The starting design was a 112-residue nanobody directed against a YdhG-like domain-containing protein from Actinotalea. All structures were predicted and all binding effects judged from those models, not measured. Residues are numbered sequentially along each chain, without an antibody numbering scheme.

Target sequence: MATRKPPAHRPEEVDAYLAALPVGQRDALDALRRQIRDVAPAATERVAYGVPSFHHDGPLVSYGAFRNHVSLVSQSPALIRRLADRLTGLDVSGSTIRFAPESPLPPEVVELVVRERLAENAARREARETGRTRGTAD

Starting nanobody: EVQLVESGGGLVQAGGSLRLSCVASGINIKDYNFAWYRQPPGNERDWVATIMDDMTRYADSVKGRFTVSRDNAKNTLYLQMNSLEPEDTATYYCWDMGTPIWGQGTLVTVSS

Co-folded model of the target and the binder:
């Protein structure tokens, strides 16, 4: 079962989330947000699942501040496993890449993850349009 | 293939408690991030709670009453719902943030 309409673009919700963070986390996630926008300028954003989230042809990536770190959430553990050789040395768990605010992810890693997620979403949309939907929610 | 099966719903009096379960197959829940949503009758789905890494988040309407948790050994997520109110009446879904798959949901009805 899936929603029938794309999520609204609500960047003000993301602005409010970031504004409530301590400066170090805020600066790190502001930078990450800009990097994601640069790779996916047509993506919409809002707070979903309680964290800042981007959507393009479905969920794209999320990110947020946690007790001891910040995270980029790819929303695709399969993608993270597929990219393992490119993510050597990073703190990876499931679909999530964790990092300290003072040690931002390499920009090329952010670009790679976002581009691959865009490709996964485009492939899923194409399969859905040809009637080969696999029963996943949108 | 990932499947999520919600259970534990039912009829309960206002002020009561229920614990919902979401049993996952095809994945290890320790590697994934999850959310609980609910769809009140005739309305759209509303976010309820999220569990990711070592963090939980809650919608304002359920803070202090609901607790999300996981039991990795049973590959099961839980939503403990206390101090239930009639406005909590809804079909509850668990949702895998890594793969956009919805289960069939479990109906919770809170009577006054």
């Amino acid at each position: 079962m899936a929603t029938r309409k794309p999520p609204a673009h609500r960047p003000e919700e993301v602005d409010a989330y970031l504004a409530a963070l301590p400066v170090g986390q805020r600066d790190a996630l502001d930078a990450l947000r800009r990097q994601i926008r640069d790779v996916a300028p047509a993506a919409t954003e809002r707070v979903a699942y309680g964290v800042p989230s981007f959507h393009h042809d479905g969920p794209l990536v999320s990110y947020g501040a946690f007790r001891n770190h910040v995270s980029l959430v790819s929303q695709s553990p399969a993608l993270i496993r597929r990219l393992a050789d490119r993510l050597t040395g990073l703190d990876v768990s499931g679909s999530t890449i964790r990092f300290a605010p003072e040690s931002p992810l390499p920009p090329e890693v952010v670009e790679l993850v976002v581009r691959e997620r865009l490709a996964e979403n485009a492939a899923r949309r194409e399969a859905r349009e040809t009637g080969r939907t696999r029963g996943t929610a949108d | 293939e990932v499947q999520l099966v919600e259970s534990g719903g039912g009829l309960v009096q206002a002020g009561g408690s229920l614990r919902l379960s979401c049993v996952a197959s095809g994945i290890n829940i320790k590697d994934y991030n999850f959310a609980w949503y609910r769809q009140p009758p005739g309305n759209e789905r509303d976010w309820v709670a999220t569990i990711m890494d070592d963090m939980t988040r809650y919608a304002d309407s359920v803070k202090g009453r609901f607790t999300v948790s996981r039991d990795n050994a049973k590959n099961t997520l839980y939503l403990q719902m206390n101090s239930l109110e009639p406005e909590d009446t809804a079909t509850y879904y668990c949702w895998d943030m890594g793969t956009p798959i919805w289960g069939q949901g479990t109906l919770v009805t809170v009577s006054s």

The binder surrounded Y49, in a target loop, with framework residues Y37 and W47, CDR2 residue T50, and CDR3 residues W95 and M97. Elsewhere in CDR2, M52 and M55 lay against target F66, R57 hydrogen-bonded to the backbone of target G50, and D53 formed a salt bridge with target R98. In CDR1, Y32 rested on target P77 and N33 hydrogen-bonded to target T96.

Carrying D53->R/D54->E, the predicted complex appeared as stable as the starting one, which remained the current lead. R53 traded the salt bridge with target R98 for one with target D91, perhaps offsetting the cost of sitting near a like charge. Position 54 had no lasting contact in either form.

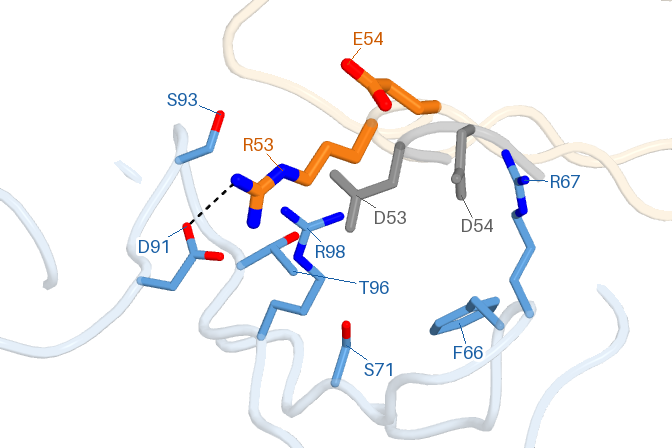
D53->R/D54->E near target D91, S93 and R98, with old side chains in gray, new ones in orange and target residues in blue. Dashes in these pictures mark polar contacts in a single prediction; the text counts only contacts that most of the models share.

The predicted effect of Y32->M/G98->H on affinity was negligible, and neither change was kept. Methionine preserved the nonpolar contact with target P77. In CDR3, histidine reached target residues 75–77 and hydrogen-bonded to the Q75 backbone, without evident net benefit.

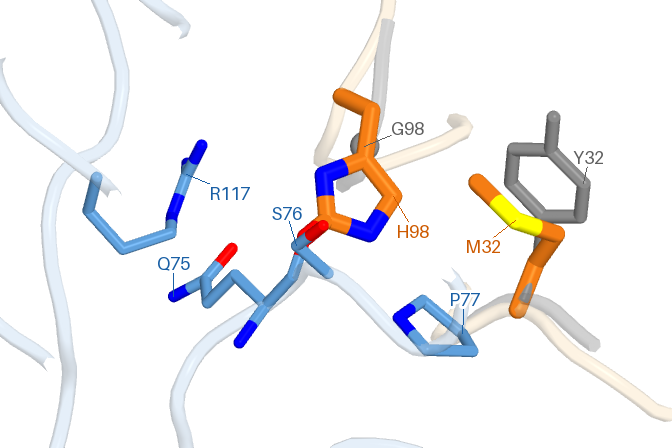
Y32->M/G98->H beside target Q75, S76 and P77, with the old binder superimposed on the new pose.

As a variant of the current lead, D54->Y/W95->R was predicted to bind equally well and was set aside. Y54 only grazed target R98, and R95 largely gave up the tryptophan's contact with target Y49, suggesting that this large ring was dispensable.

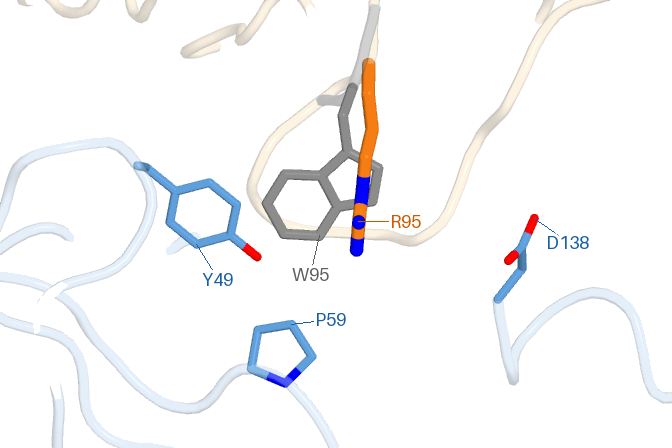
W95->R near target Y49 and P59.

With R57->K/W95->Q, the binder was expected to bind more readily, and this candidate became the current lead. K57 lay against target G50 and V51 but lacked the arginine's backbone hydrogen bond, while Q95 only brushed target Y49. These contacts did not explain the gain.

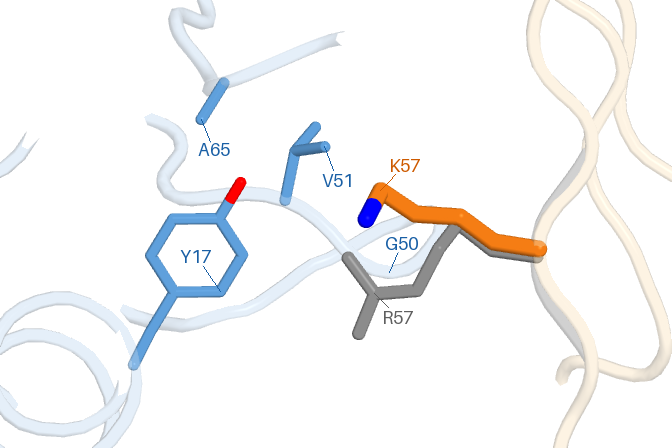
R57->K beside target G50 and V51.

Carrying T50->V/K57->G, the modelled complex appeared less stable than the current lead and was dropped. Valine still touched target Y49 but had no hydroxyl to bond with its backbone, and glycine left target G50 and V51 uncovered. A salt bridge that binder D54 had formed with target R67 also disappeared.

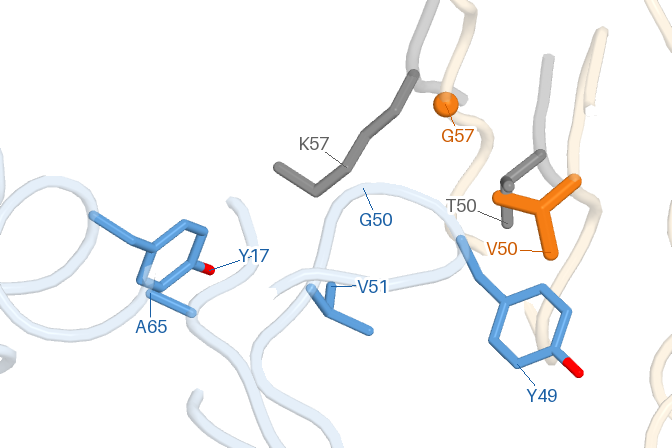
T50->V/K57->G near target Y49, G50 and V51.

The computed effect of T50->D/G98->V on affinity was strongly detrimental, and the candidate was discarded. No reliable pose emerged, so its contacts could not be read. A charge buried against target Y49, or a branched side chain crowding the region of target Q75, could each have been responsible.

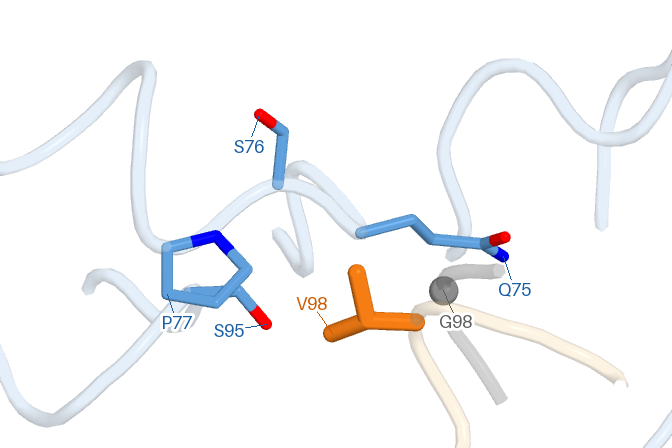
G98->V with target Q75, S76, P77 and S95.

The M52->S/D53->T candidate was predicted to be a far weaker binder and was not retained. Serine was too short to reproduce the methionine's hydrophobic contacts with target V51 and F66, threonine could not form the salt bridge with target R98, and the pose shifted. Since R53 had been tolerated, the missing methionine was the likelier cause.

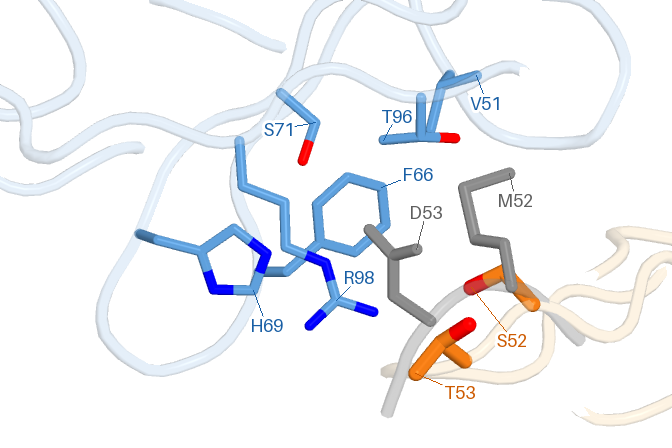
M52->S/D53->T near target V51, F66 and R98.

With T50->V/D54->E, the binder was expected to bind less readily, leaving the current lead in place. V50 lost the backbone hydrogen bond and most contact with target Y49, and E54, despite its unchanged charge, lost the salt bridge with target R67. Both valine candidates thus pointed to a role for the threonine hydroxyl, although neither isolated it.

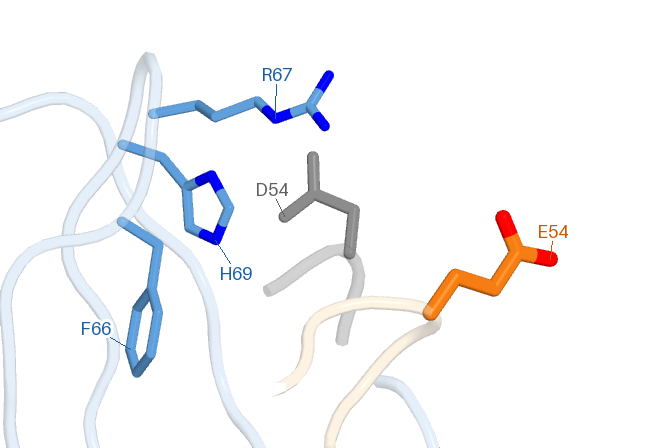
D54->E near target F66, R67 and H69.

Carrying D31->N/D53->Q, the predicted complex appeared as stable as the current lead, which was kept. N31, in CDR1, settled against target P77, and Q53 hydrogen-bonded to the backbone of target S95. Binder D54 switched from target R67 to R98, possibly compensating for the charge removed at position 53.

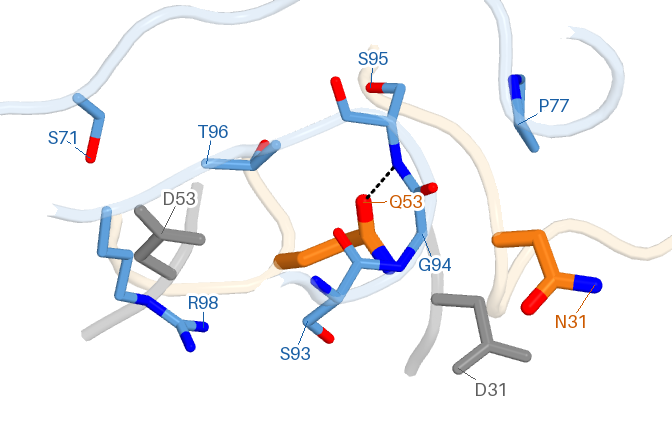
D31->N/D53->Q near target P77, S95 and R98.

The predicted effect of M52->K/P100->A on affinity was detrimental, and both changes were dropped. K52 reached target F66, V73 and T96 and hydrogen-bonded to S71, but left V51. In CDR3, alanine loosened the contact with target P59. Burying a charge among nonpolar residues may have cost more than the new contacts returned.

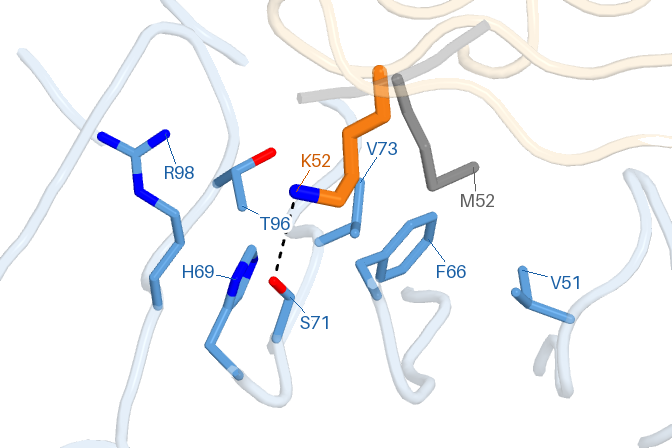
M52->K among target V51, F66, S71, V73 and T96.

The G98->N/P100->D candidate was predicted to be a stronger binder and became the current lead. N98 lay against target Q75, which glycine had only skimmed. D100 kept the contact with target P59 and added a hydrogen bond to Y49, whose backbone now also bonded to binder Y37. Tighter polar anchoring of this tyrosine plausibly contributed.

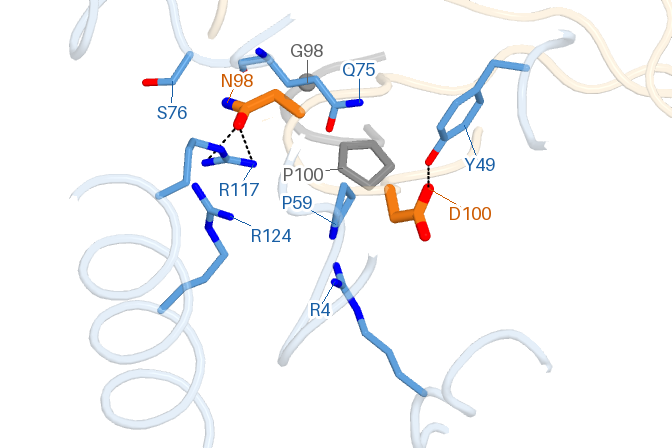
G98->N/P100->D near target Y49, P59 and Q75.

With N33->V/N98->R, the binder was expected to bind less readily, so the current lead stood. Valine removed the hydrogen bond that N33 was by then making to target S95. The arginine still touched target Q75, but its charge may have been unwelcome near target R117 and R124.

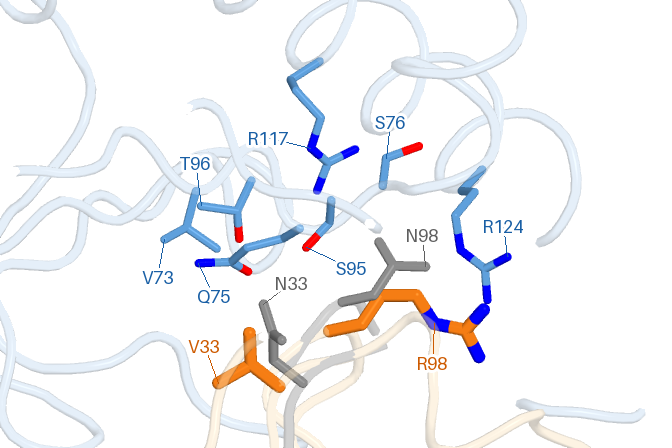
N33->V/N98->R near target Q75, S95, R117 and R124.

Carrying D31->V/K57->R, the modelled complex appeared more stable, and it became the current lead. V31 offered target P77 a nonpolar partner. The restored R57 regained its hydrogen bond to the target G50 backbone while keeping the lysine's contacts with V51 and F66. Binder N33 also bonded to target Q75, and binder T99 reached target R124. The reversion hinted that the earlier gain had come from Q95 rather than K57.

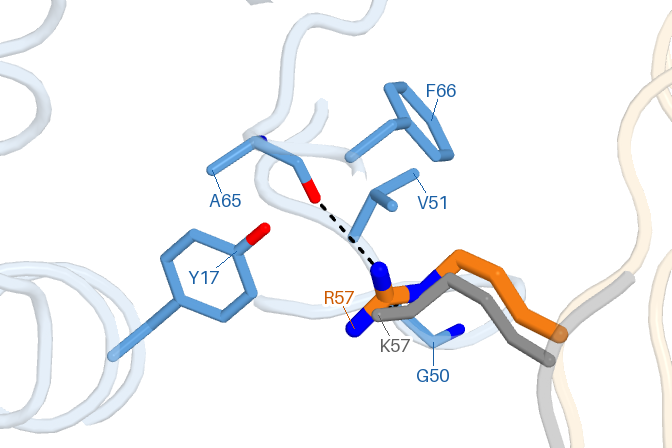
K57->R beside target G50, V51 and F66.

The computed effect of Y32->E/T99->P on affinity was detrimental, and the candidate was set aside. Glutamate left target P77. Proline stayed against target R124 and made a backbone hydrogen bond to R4, but may have strained CDR3, as binder N98 and D100 lost their bonds to target R117 and Y49, respectively.

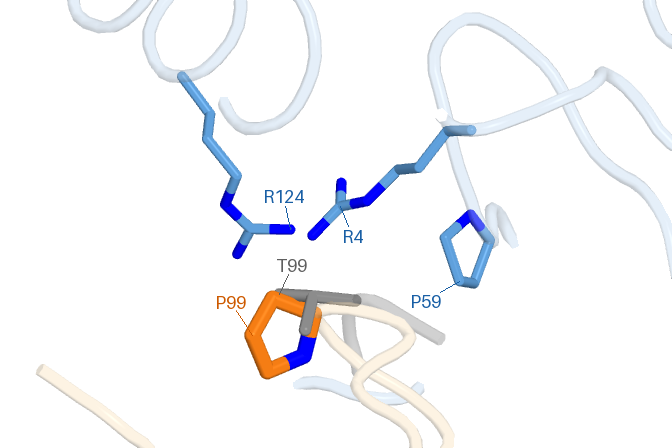
T99->P near target R4, P59 and R124.

As a variant of the current lead, D54->E/N98->D was predicted to bind far more weakly and was discarded. N98 had been hydrogen-bonding to the target Q75 backbone, to R124 and, through its own backbone, to R117. Aspartate kept none of these despite the nearby positive charges, perhaps because it lacks the amide's donor group. Position 54 gave up only a marginal contact with target R98.

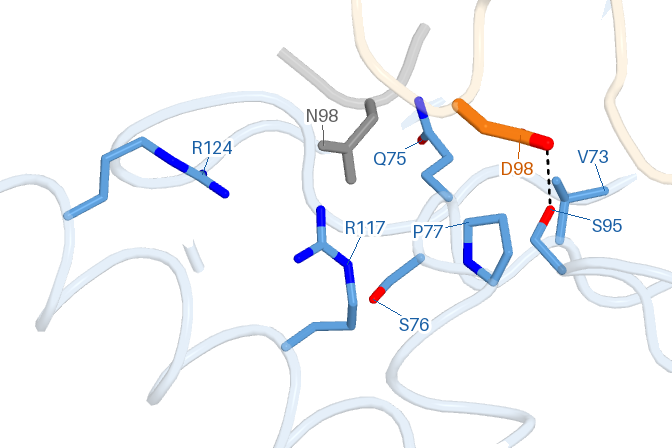
N98->D near target Q75, P77, R117 and R124.

With Y32->R/N98->H, the binder was expected to bind less readily, and neither change was kept. Histidine maintained hydrogen bonds to target Q75, R117 and R124, whereas R32 scarcely reached target P77 and binder N33 lost its bond to Q75. The deficit therefore seemed more likely to lie in CDR1.

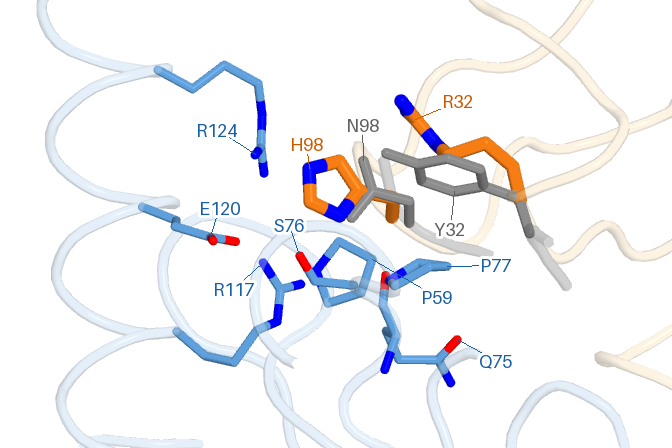
Y32->R/N98->H near target Q75, P77, R117 and R124.

Carrying G26->Q/N33->D, the predicted complex appeared more stable, and it became the current lead. Position 26, in CDR1, had no lasting target contact before or after. D33 kept the hydrogen bond to target S95 but lost that to Q75. Meanwhile, binder D53 exchanged its bonds to target S95 and T96 for one to S93 and a renewed salt bridge with R98, a rearrangement that may account for the gain.

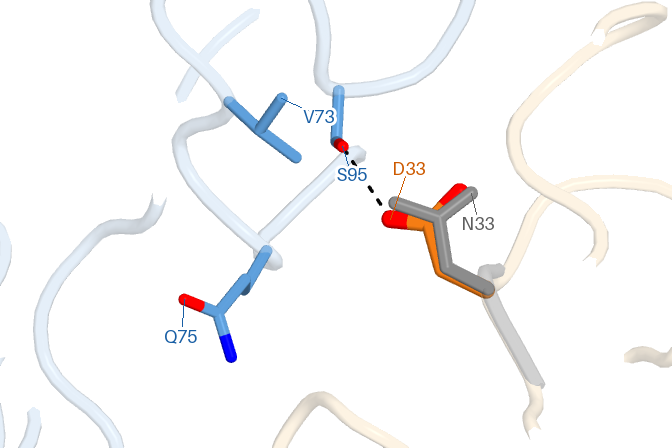
N33->D near target V73, Q75 and S95.

This candidate was the best overall, with a confidently modelled interface and far better predicted binding than the start. It carried G26->Q/D31->V/N33->D/W95->Q/G98->N/P100->D, with position 57 back at arginine.

Final nanobody: EVQLVESGGGLVQAGGSLRLSCVASQINIKVYDFAWYRQPPGNERDWVATIMDDMTRYADSVKGRFTVSRDNAKNTLYLQMNSLEPEDTATYYCQDMNTDIWGQGTLVTVSS

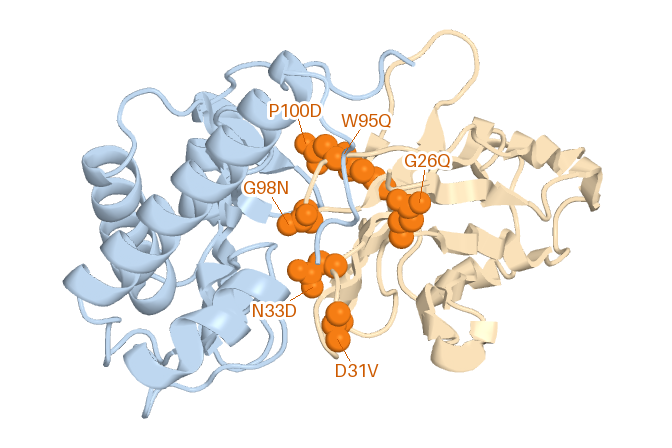
The whole final complex, with the target in pale blue, the binder in pale orange and side chains that differ from the start as orange spheres.

Because changes were made in pairs, individual preferences remained inferences. The predictions favored enclosing target Y49 with nonpolar surface and hydrogen bonds, supplied by binder Y37, W47, T50, M97 and D100, with glutamine rather than tryptophan at position 95. They favored methionine at binder position 52 against target F66 and V73, arginine at 57 for the target G50 backbone, and hydrophobic side chains at 31 and 32 against target P77. On the polar side, they favored a hydrogen-bond acceptor at binder position 33 for target S95, aspartates at 53 and 54 near target R98 (though 53 was flexible), and a neutral hydrogen-bonding residue, asparagine in the best design, at binder position 98 for target Q75. Predicted binding fell in candidates that replaced binder T50, shortened or charged M52, removed the side chain at 57, put proline at 99, or placed a charge at 32 or 98.